# Substitutions in an antibody Fv designed against a Roseobacteraceae prophage protein

The target was the Mu-like prophage FluMu N-terminal domain-containing protein from Roseobacteraceae.

Target sequence: MKLFIQATTPSGTFFRAGRMWTKDGTVVDSDDFTDADAKAIENEPHLKVRTATPAEIAASDVPAAIPTEAEVIDALLSAIPQMADDDFTKAGLPDMGKLRAAVAIDDKLVTPELRDAAMEQLVKGGFKAPLKA

Starting Fv, numbered sequentially along each chain: VH: EVQLQESGPSLVKPSQTLSLTCSVTGDSVTNKTWSWIRKFPGNKLEYMGYITLRGTTGYHPSLKSRISITRDTSKNQYYLQLNSVTTEDTATYYCASLRRDVWGAGTTVTVSS VL: DIVLTQSPATLSVTPGDSVSLSCRASQSVGKDLHWYQQKSHESPRLLIKYASELVSGIPSRFSGSGSGTDFTLSINSVETEDFGMYFCQQRNDLPYTFGGGTKLEIK

Modelled complex:
């Protein structure tokens, strides 16, 4: 069954069930989700779920459930500034275990290289990693 | 299907710069993180470094002063540059995408007078 | 750097034997430990990812186990095509590191 899922947050984005949802909406196939992920989506107050219309189905590609490296970096850019001071290493990098816990992405897809890419961009934008004595 | 192929010299003199090219087909060099890995005589493997889809690089600490990984998006290639080589840099060099489990065939480089 | 210690360095067996190869990490790598096979004149071939996940197309006689610091690659009933080098690799933190390898050879 084809579903149309929209984020309802003021920011227009919401990460749930291993992916970013947007206010513009995404057509997905309900058969591509595990029972746990489907339940998480249905019970999530920040997501609006309905049957996709034929026009929406025709206008869309059904996206793969696995995020791209670019999408992982975008999630890290949002997550890293929200991490607690204790979640950073002495070198000023997010601890990989804490970083993986801070995002709802399969741990296998959250790599040190993508952490480094996100950190480089944040630091260029003025982010200061917390120092912990 | 993603394929990687190394190219470059098979012989480099000590103190010179080793330069290798990895040609990528089946994907854009701007879509993934790409790595250089080498295997020494005696079957020791070393992860040398990476370049991400956003151009961020990271290097093995023992190589940091003399390694550079770059890319050319118009040619869909990425490169290894290793300065001031010694005979200890004699190895087979691989380009790879570890996330995709794709390796080039490897190119053997001998550093000798 | 996270040091991976593989043992034994060489393992001599007869085809049909079952074997286990050890990889021990100097600090926890969680499940971010991967096993490669490399035969002469070939690129490394991934067998097991994330400690225990068999890669598609790899024979089911290969299996992996472990978490944290102690990992095992098992080959149930070694075949003649299995002889070669075996390496573990950690991807928990940079720089990624490889073990020193185990040579599996015919007795």
């Amino acid at each position: 069954m084809k579903l149309f899922i929209q984020a309802t947050t003021p920011s227009g984005t919401f990460f749930r069930a291993g992916r970013m949802w947007t206010k513009d909406g995404t057509v997905v196939d309900s058969d591509d989700f595990t029972d746990a992920d489907a339940k998480a989506i249905e019970n999530e107050p920040h997501l609006k779920v309905r049957t996709a219309t034929p026009a929406e189905i025709a206008a869309s590609d059904v996206p793969a459930a696995i995020p791209t490296e670019a999408e992982v970096i975008d999630a890290l850019l949002s997550a890293i500034p929200q991490m607690a001071d204790d979640d950073f290493t002495k070198a000023g990098l997010p601890d990989m275990g804490k970083l993986r816990a801070a995002v709802a992405i399969d741990d296998k897809l959250v790599t040190p290289e993508l952490r480094d890419a996100a950190m480089e961009q944040l630091v260029k934008g003025g982010f200061k990693a917390p120092l912990k004595a | 299907e993603v394929q990687l192929q190394e190219s470059g010299p098979s012989l480099v003199k000590p103190s010179q710069t080793l330069s290798l090219t990895c040609s990528v087909t089946g994907d854009s060099v701007t879509n993934k993180t790409w790595s250089w890995i080498r295997k020494f005589p005696g079957n020791k493997l070393e992860y040398m470094g990476y370049i991400t889809l956003r151009g961020t690089t990271g290097y093995h600490p023992s190589l940091k002063s003399r390694i550079s990984i770059t890319r050319d998006t118009s040619k869909n290639q990425y490169y290894l540059q290793l300065n001031s080589v010694t005979t200890e840099d004699t190895a087979t060099y691989y380009c790879a995408s570890l996330r995709r489990d794709v390796w080039g065939a490897g190119t053997t480089v001998t550093v000798s007078s | 750097d996270i040091v991976l210690t593989q043992s034994p360095a060489t393992l001599s067996v007869t085809p049909g034997d079952s074997v286990s190869l050890s990889c021990r990490a100097s600090q926890s790598v969680g499940k971010d430990l991967h096993w490669y096979q490399q035969k002469s004149h070939e690129s490394p071939r991934l067998l097991i990812k994330y400690a225990s996940e068999l890669v598609s197309g790899i024979p089911s006689r290969f299996s992996g186990s472990g978490s944290g610091t102690d990992f095992t690659l098992s080959i149930n009933s070694v075949e003649t095509e299995d002889f070669g080098m075996y390496f573990c690799q950690q991807r928990n933190d940079l720089p990624y590191t490889f073990g020193g390898g185990t040579k599996l050879e015919i007795k």

All structures and binding effects described here were computed, and none was measured.

## Heavy CDR2 and light CDR2

The first design changed heavy threonine 56 to tyrosine, and predicted binding was far weaker than for the starting Fv. The threonine had rested against Asp116, Ala117 and Glu120 on a target helix and hydrogen-bonded to Glu120. With tyrosine, the Fv could not be placed reliably, possibly because a large ring did not fit so close to the helix.

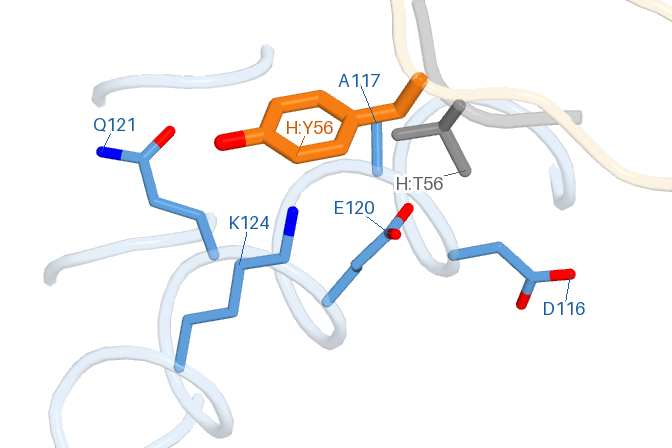
Heavy threonine 56 to tyrosine, with the old side chain in gray, the new one in orange and target residues, including Asp116, Ala117 and Glu120, in blue. Here and below, any dashes link polar atoms that lie close in one sampled model; the text goes by what most predictions agree on, which may be fewer bonds.

Changing light tyrosine 50 to tryptophan was predicted to strengthen binding, and this variant became the working design. Both rings lay against target Lys108, but the larger indole may have covered the lysine's long, positively charged side chain better. Elsewhere, heavy Lys32 came into contact with target Glu69, while light Asp93 lost its salt bridge to target Arg115.

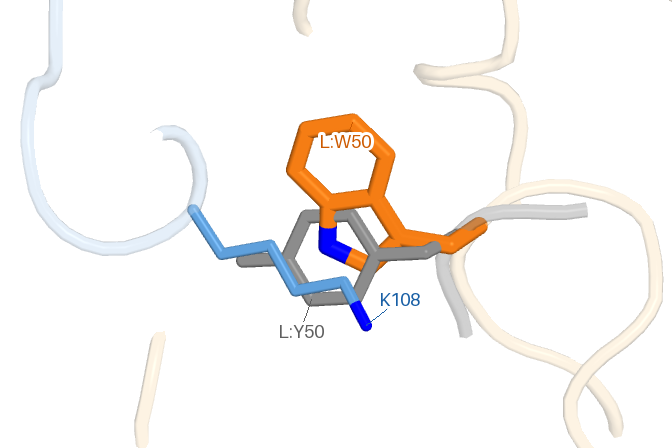
Light tyrosine 50 to tryptophan, beside target Lys108.

The substitution of heavy arginine 54 to tryptophan ranked far lower than the working design. In CDR2, the arginine had touched target Ile73, formed a salt bridge with Asp74 and hydrogen-bonded to Gln121. Tryptophan made neither polar interaction and instead lay across target Ile73, Leu77, Ala117 and Gln121. Despite this broad contact, a rigid, bulky ring seemed poorly suited to the site.

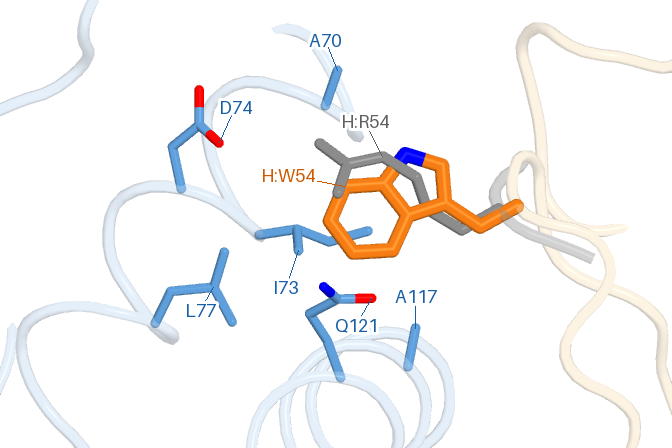
Heavy arginine 54 to tryptophan, among target Ile73, Asp74, Leu77, Ala117 and Gln121.

## Around target Glu113 and the light CDR1 loop

Predicted affinity was lower after a change of heavy threonine 33 to serine in CDR1. Serine preserved the backbone and side-chain hydrogen bonds to target Glu69 but lost the contact with target Glu113. Because the two residues differ only by a methyl group, that small piece of packing probably mattered. A new contact between heavy Arg99 and target Leu109 did not compensate.

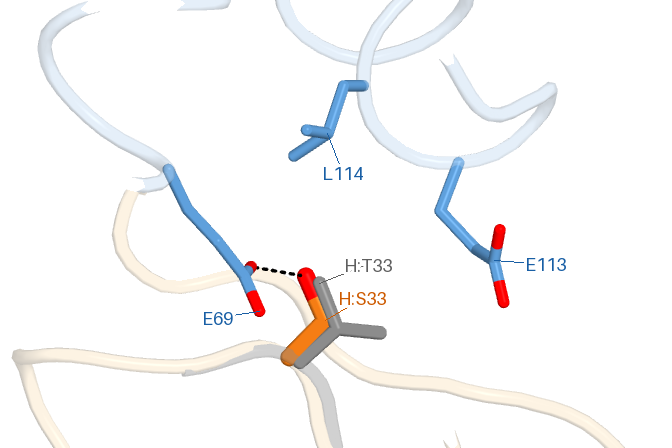
Heavy threonine 33 to serine, with target Glu69, Glu113 and Leu114.

Converting light tyrosine 96 to aspartate had a strongly negative predicted effect. This CDR3 tyrosine had pressed against target Pro112 and Glu113 and hydrogen-bonded to the latter, whereas the variant yielded no dependable binding arrangement. Aspartate removed the ring and would have brought a negative charge near the glutamate, either of which could have been costly.

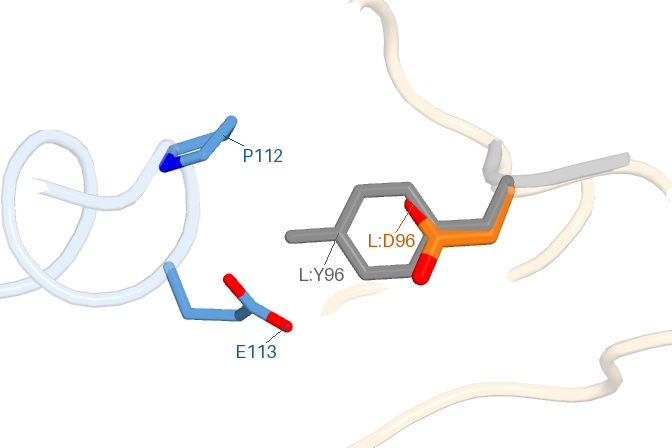
Light tyrosine 96 to aspartate, overlaid on the earlier design's pose beside target Pro112 and Glu113.

A design changing light aspartate 32 to tyrosine ranked higher and became the working design. The CDR1 aspartate, salt-bridged to target Arg100 in the starting Fv, had by this stage only grazed it. Tyrosine lay against target Arg100 and Asp107 and hydrogen-bonded to Asp107, suggesting that a neutral, polar ring suited this patch of mixed charge. The backbone of light Asn92 also gained a hydrogen bond to target Arg100. Light Lys31 formed a salt bridge with target Asp107, although it also approached the like charge of target Lys108.

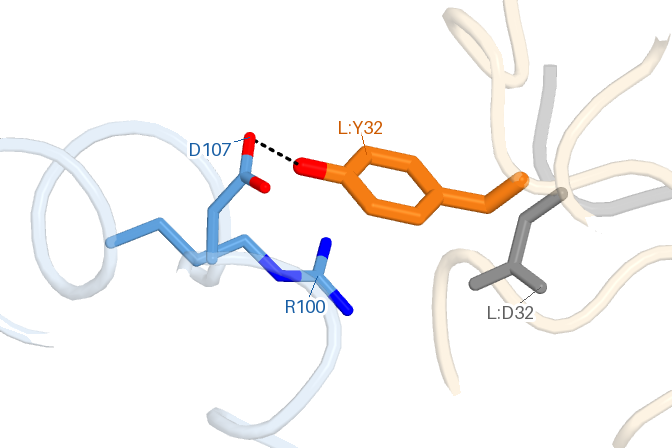
Light aspartate 32 to tyrosine, with target Arg100 and Asp107.

## Heavy CDR1 and CDR2

Changing heavy tyrosine 50 to arginine was predicted to weaken binding greatly. The CDR2 tyrosine had set its ring against target Glu113 and hydrogen-bonded to target Asp116. Although arginine might seem a natural partner for these acidic residues, no trustworthy model of the complex emerged. Complementary charge apparently could not replace the tyrosine's shape and hydrogen-bond geometry.

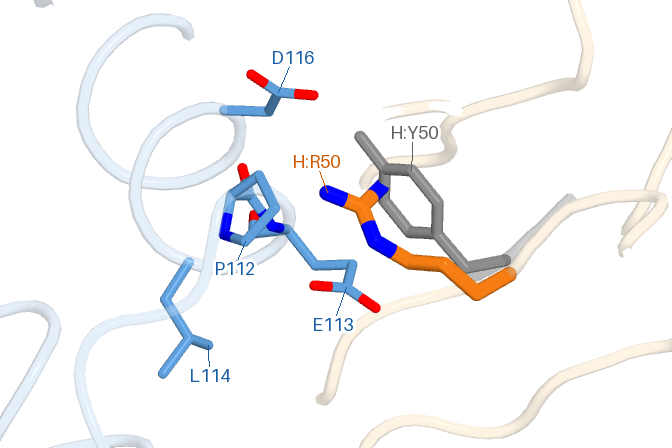
Heavy tyrosine 50 to arginine, overlaid on the earlier design's pose near target Glu113 and Asp116.

The next design combined heavy lysine 32 to valine with heavy arginine 54 to threonine. Predicted binding was stronger, and both substitutions joined the working design. Valine kept the lysine's contact with target Glu69. Threonine gave up the salt bridge to target Asp74 and the hydrogen bond to Gln121, and merely brushed Ile73, Ala117 and Gln121. Meanwhile, heavy framework Tyr47 gained a hydrogen bond to target Glu113, and heavy Arg99 settled against target Glu69, recovering a salt bridge seen in the starting Fv.

Neither substitution was tested alone, so neither could be credited separately. The salt bridge to target Asp74 was nevertheless dispensable here, which suggested that the earlier tryptophan had suffered at least partly from its bulk.

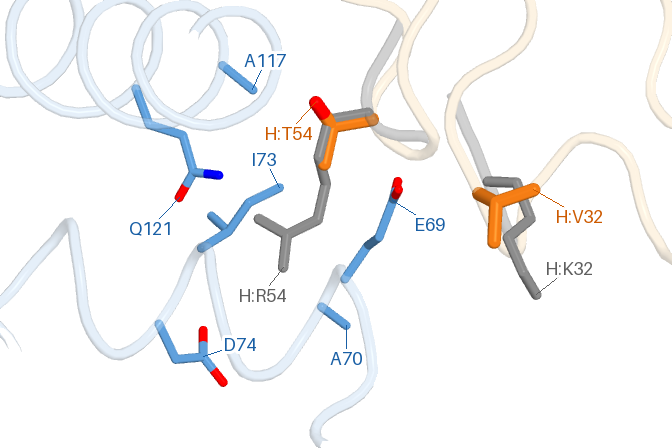
Heavy lysine 32 to valine and heavy arginine 54 to threonine, with target Glu69, Ile73, Asp74 and Gln121.

## Around target Arg100, Pro112 and Glu113

Together, light tyrosine 32 to glutamate and light tyrosine 96 to phenylalanine gave much lower predicted affinity. Glutamate formed a salt bridge with target Arg100 but lost the packing and hydrogen bond at Asp107, whose charge may have repelled it. Phenylalanine stayed against target Pro112 and Glu113 but had no hydroxyl to bond with Glu113. Heavy Tyr47 also lost its bond to that residue, and light Lys31 lost its salt bridge to target Asp107 and its packing against Lys108. The cost could not be divided between the substitutions.

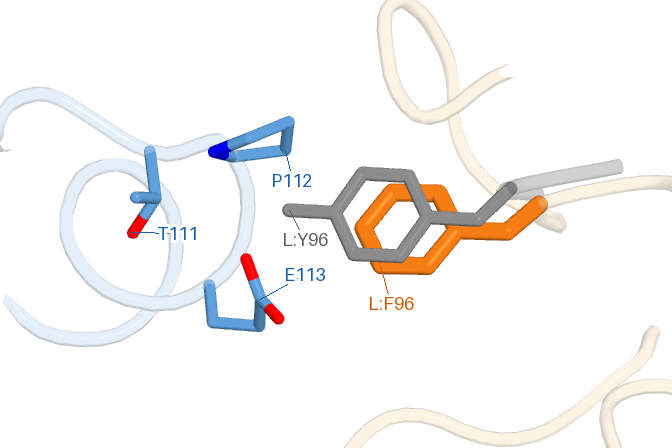
Light tyrosine 96 to phenylalanine, with target Thr111, Pro112 and Glu113.

The predicted effect of changing light leucine 94 to alanine was negative. The CDR3 leucine had sat against target Pro112, which alanine scarcely reached. The proline ring offers a nonpolar surface, and a lone methyl group was probably too short to cover it.

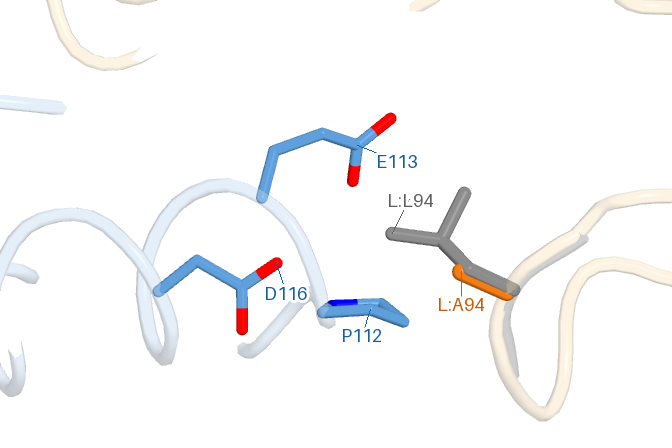
Light leucine 94 to alanine, near target Pro112, Glu113 and Asp116.

With a change of heavy tyrosine 50 to methionine, the design ranked far lower. Methionine maintained contact with target Glu113 but lost the hydrogen bond to Asp116, implying that packing alone was insufficient here. Other losses reached both chains: the hydrogen bond from heavy Tyr47 to target Glu113, the packing of light Tyr32 against target Asp107, and the backbone bond from light Asn92 to target Arg100.

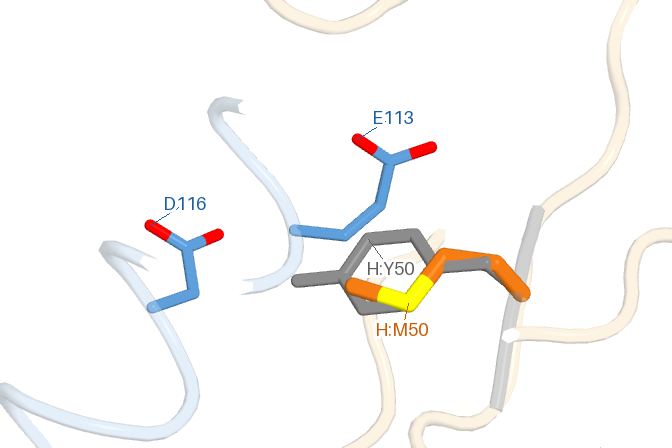
Heavy tyrosine 50 to methionine, with target Glu113 and Asp116.

Pairing heavy tyrosine 50 to leucine with light tyrosine 32 to leucine made predicted binding far weaker. Like methionine, heavy Leu50 touched target Glu113 without bonding to Asp116. Light Leu32 only skimmed target Arg100 and Lys108 and no longer engaged Asp107. Heavy Tyr47 again lost its hydrogen bond, and light Lys31 its salt bridge and packing, although light Leu94 gained contact with target Glu113. The result was consistent with a preference for hydroxyl-bearing rings at both sites, but did not isolate either.

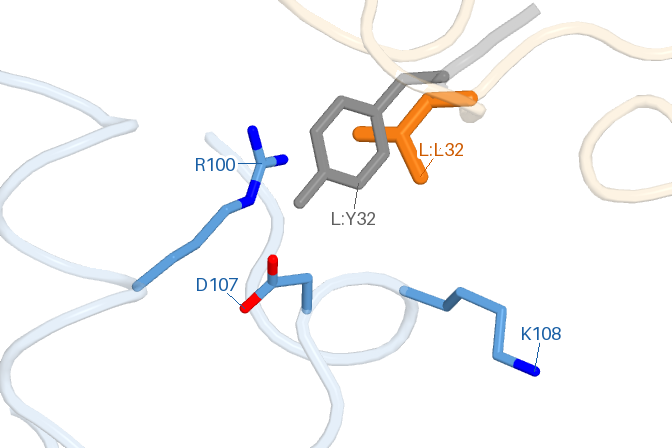
Light tyrosine 32 to leucine, with target Arg100, Asp107 and Lys108.

Changing light leucine 94 to phenylalanine left predicted affinity essentially unchanged, and the working design kept leucine. The ring met target Pro112 as leucine had, while heavy Tyr47 lost its hydrogen bond to target Glu113. Taken with the alanine result, this suggested that the position needed enough nonpolar bulk to reach the proline and gained little from more.

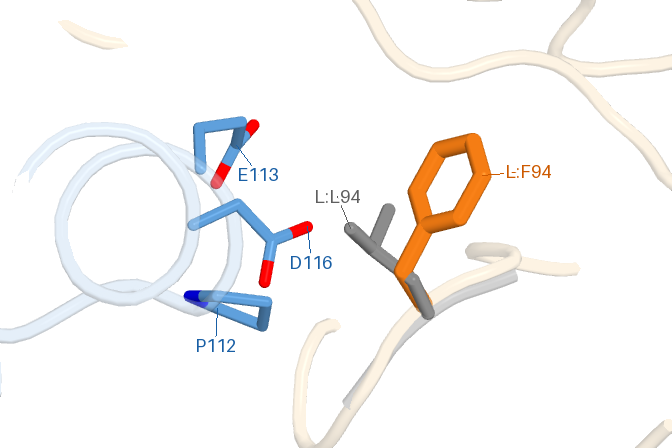
Light leucine 94 to phenylalanine, near target Pro112, Glu113 and Asp116.

## Light CDR2 and target Lys108

The substitution of light tryptophan 50 to aspartate was predicted to weaken binding. Aspartate still touched target Lys108 but formed no salt bridge with it, despite their opposite charges. Light Lys31 also lost its salt bridge to target Asp107 and its packing against Lys108. A broad ring appeared to serve this site better than a short acidic side chain.

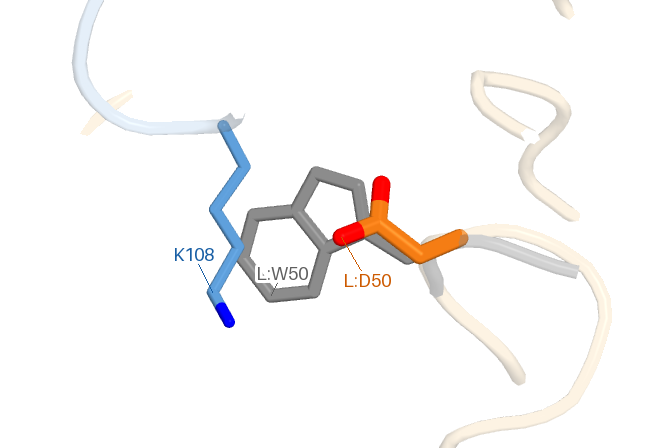
Light tryptophan 50 to aspartate, beside target Lys108.

Reverting light tryptophan 50 to tyrosine gave a design that ranked lower than the working design. Contact with target Lys108 persisted. Light Tyr32 gained a hydrogen bond to target Arg100 but stopped packing against Asp107, and light Asn92 lost its backbone bond to Arg100. The preference for tryptophan thus held in a second background, plausibly because of its larger surface, though the contacts alone did not establish why.

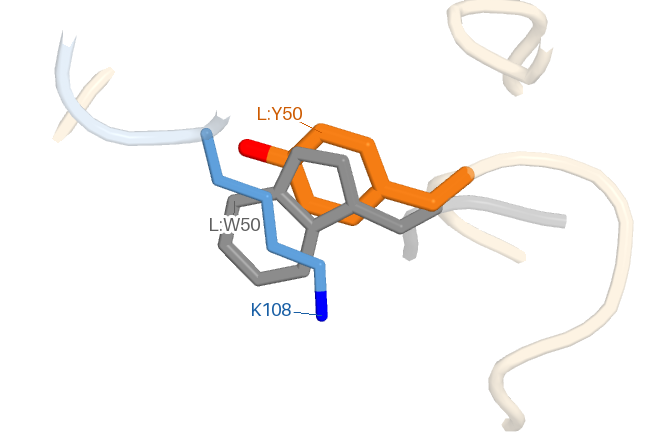
Light tryptophan 50 to tyrosine, beside target Lys108.

## The whole interface

The best design carried light tyrosine 50 to tryptophan, light aspartate 32 to tyrosine, heavy lysine 32 to valine and heavy arginine 54 to threonine. It ranked far higher than the starting Fv, and its interface was predicted with confidence.

Final sequence: VH: EVQLQESGPSLVKPSQTLSLTCSVTGDSVTNVTWSWIRKFPGNKLEYMGYITLTGTTGYHPSLKSRISITRDTSKNQYYLQLNSVTTEDTATYYCASLRRDVWGAGTTVTVSS VL: DIVLTQSPATLSVTPGDSVSLSCRASQSVGKYLHWYQQKSHESPRLLIKWASELVSGIPSRFSGSGSGTDFTLSINSVETEDFGMYFCQQRNDLPYTFGGGTKLEIK

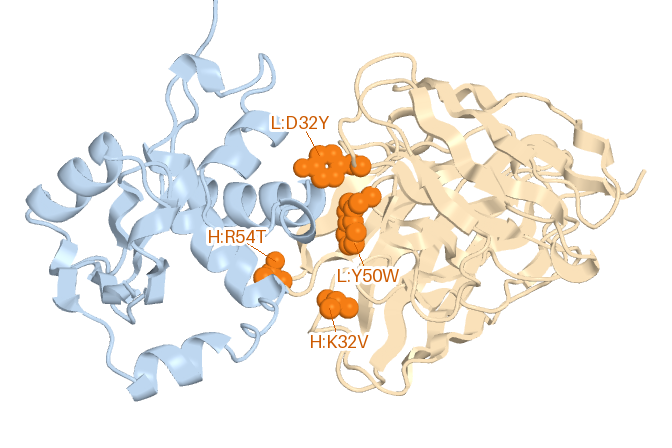
The final complex, with the target in pale blue, the Fv in pale orange and side chains that differ from the start as orange spheres.

Around target Pro112, Glu113 and Asp116, the predictions favored side chains that both packed and hydrogen-bonded, notably heavy Tyr50 and light Tyr96. They also favored threonine at heavy 33, spanning target Glu69 and Glu113, and at heavy 56, beside target Glu120. At light 94, either leucine or phenylalanine supplied nonpolar contact with target Pro112. Near target Arg100, Asp107 and Lys108, the preference was for aromatic residues, with tyrosine at light 32 and tryptophan at light 50. Heavy Val32 and Thr54 were supported only as a pair. Salt bridges from heavy Arg99 and light Lys31, Glu53 and Asp93 were present in the final model, but these positions were never varied.

The predictions disfavored bulky rings at heavy 54 and 56, shorter side chains at heavy 33 and light 94, and every tested replacement of heavy Tyr50. They also disfavored trading an interface ring for a charged residue, even where the target offered the opposite charge nearby.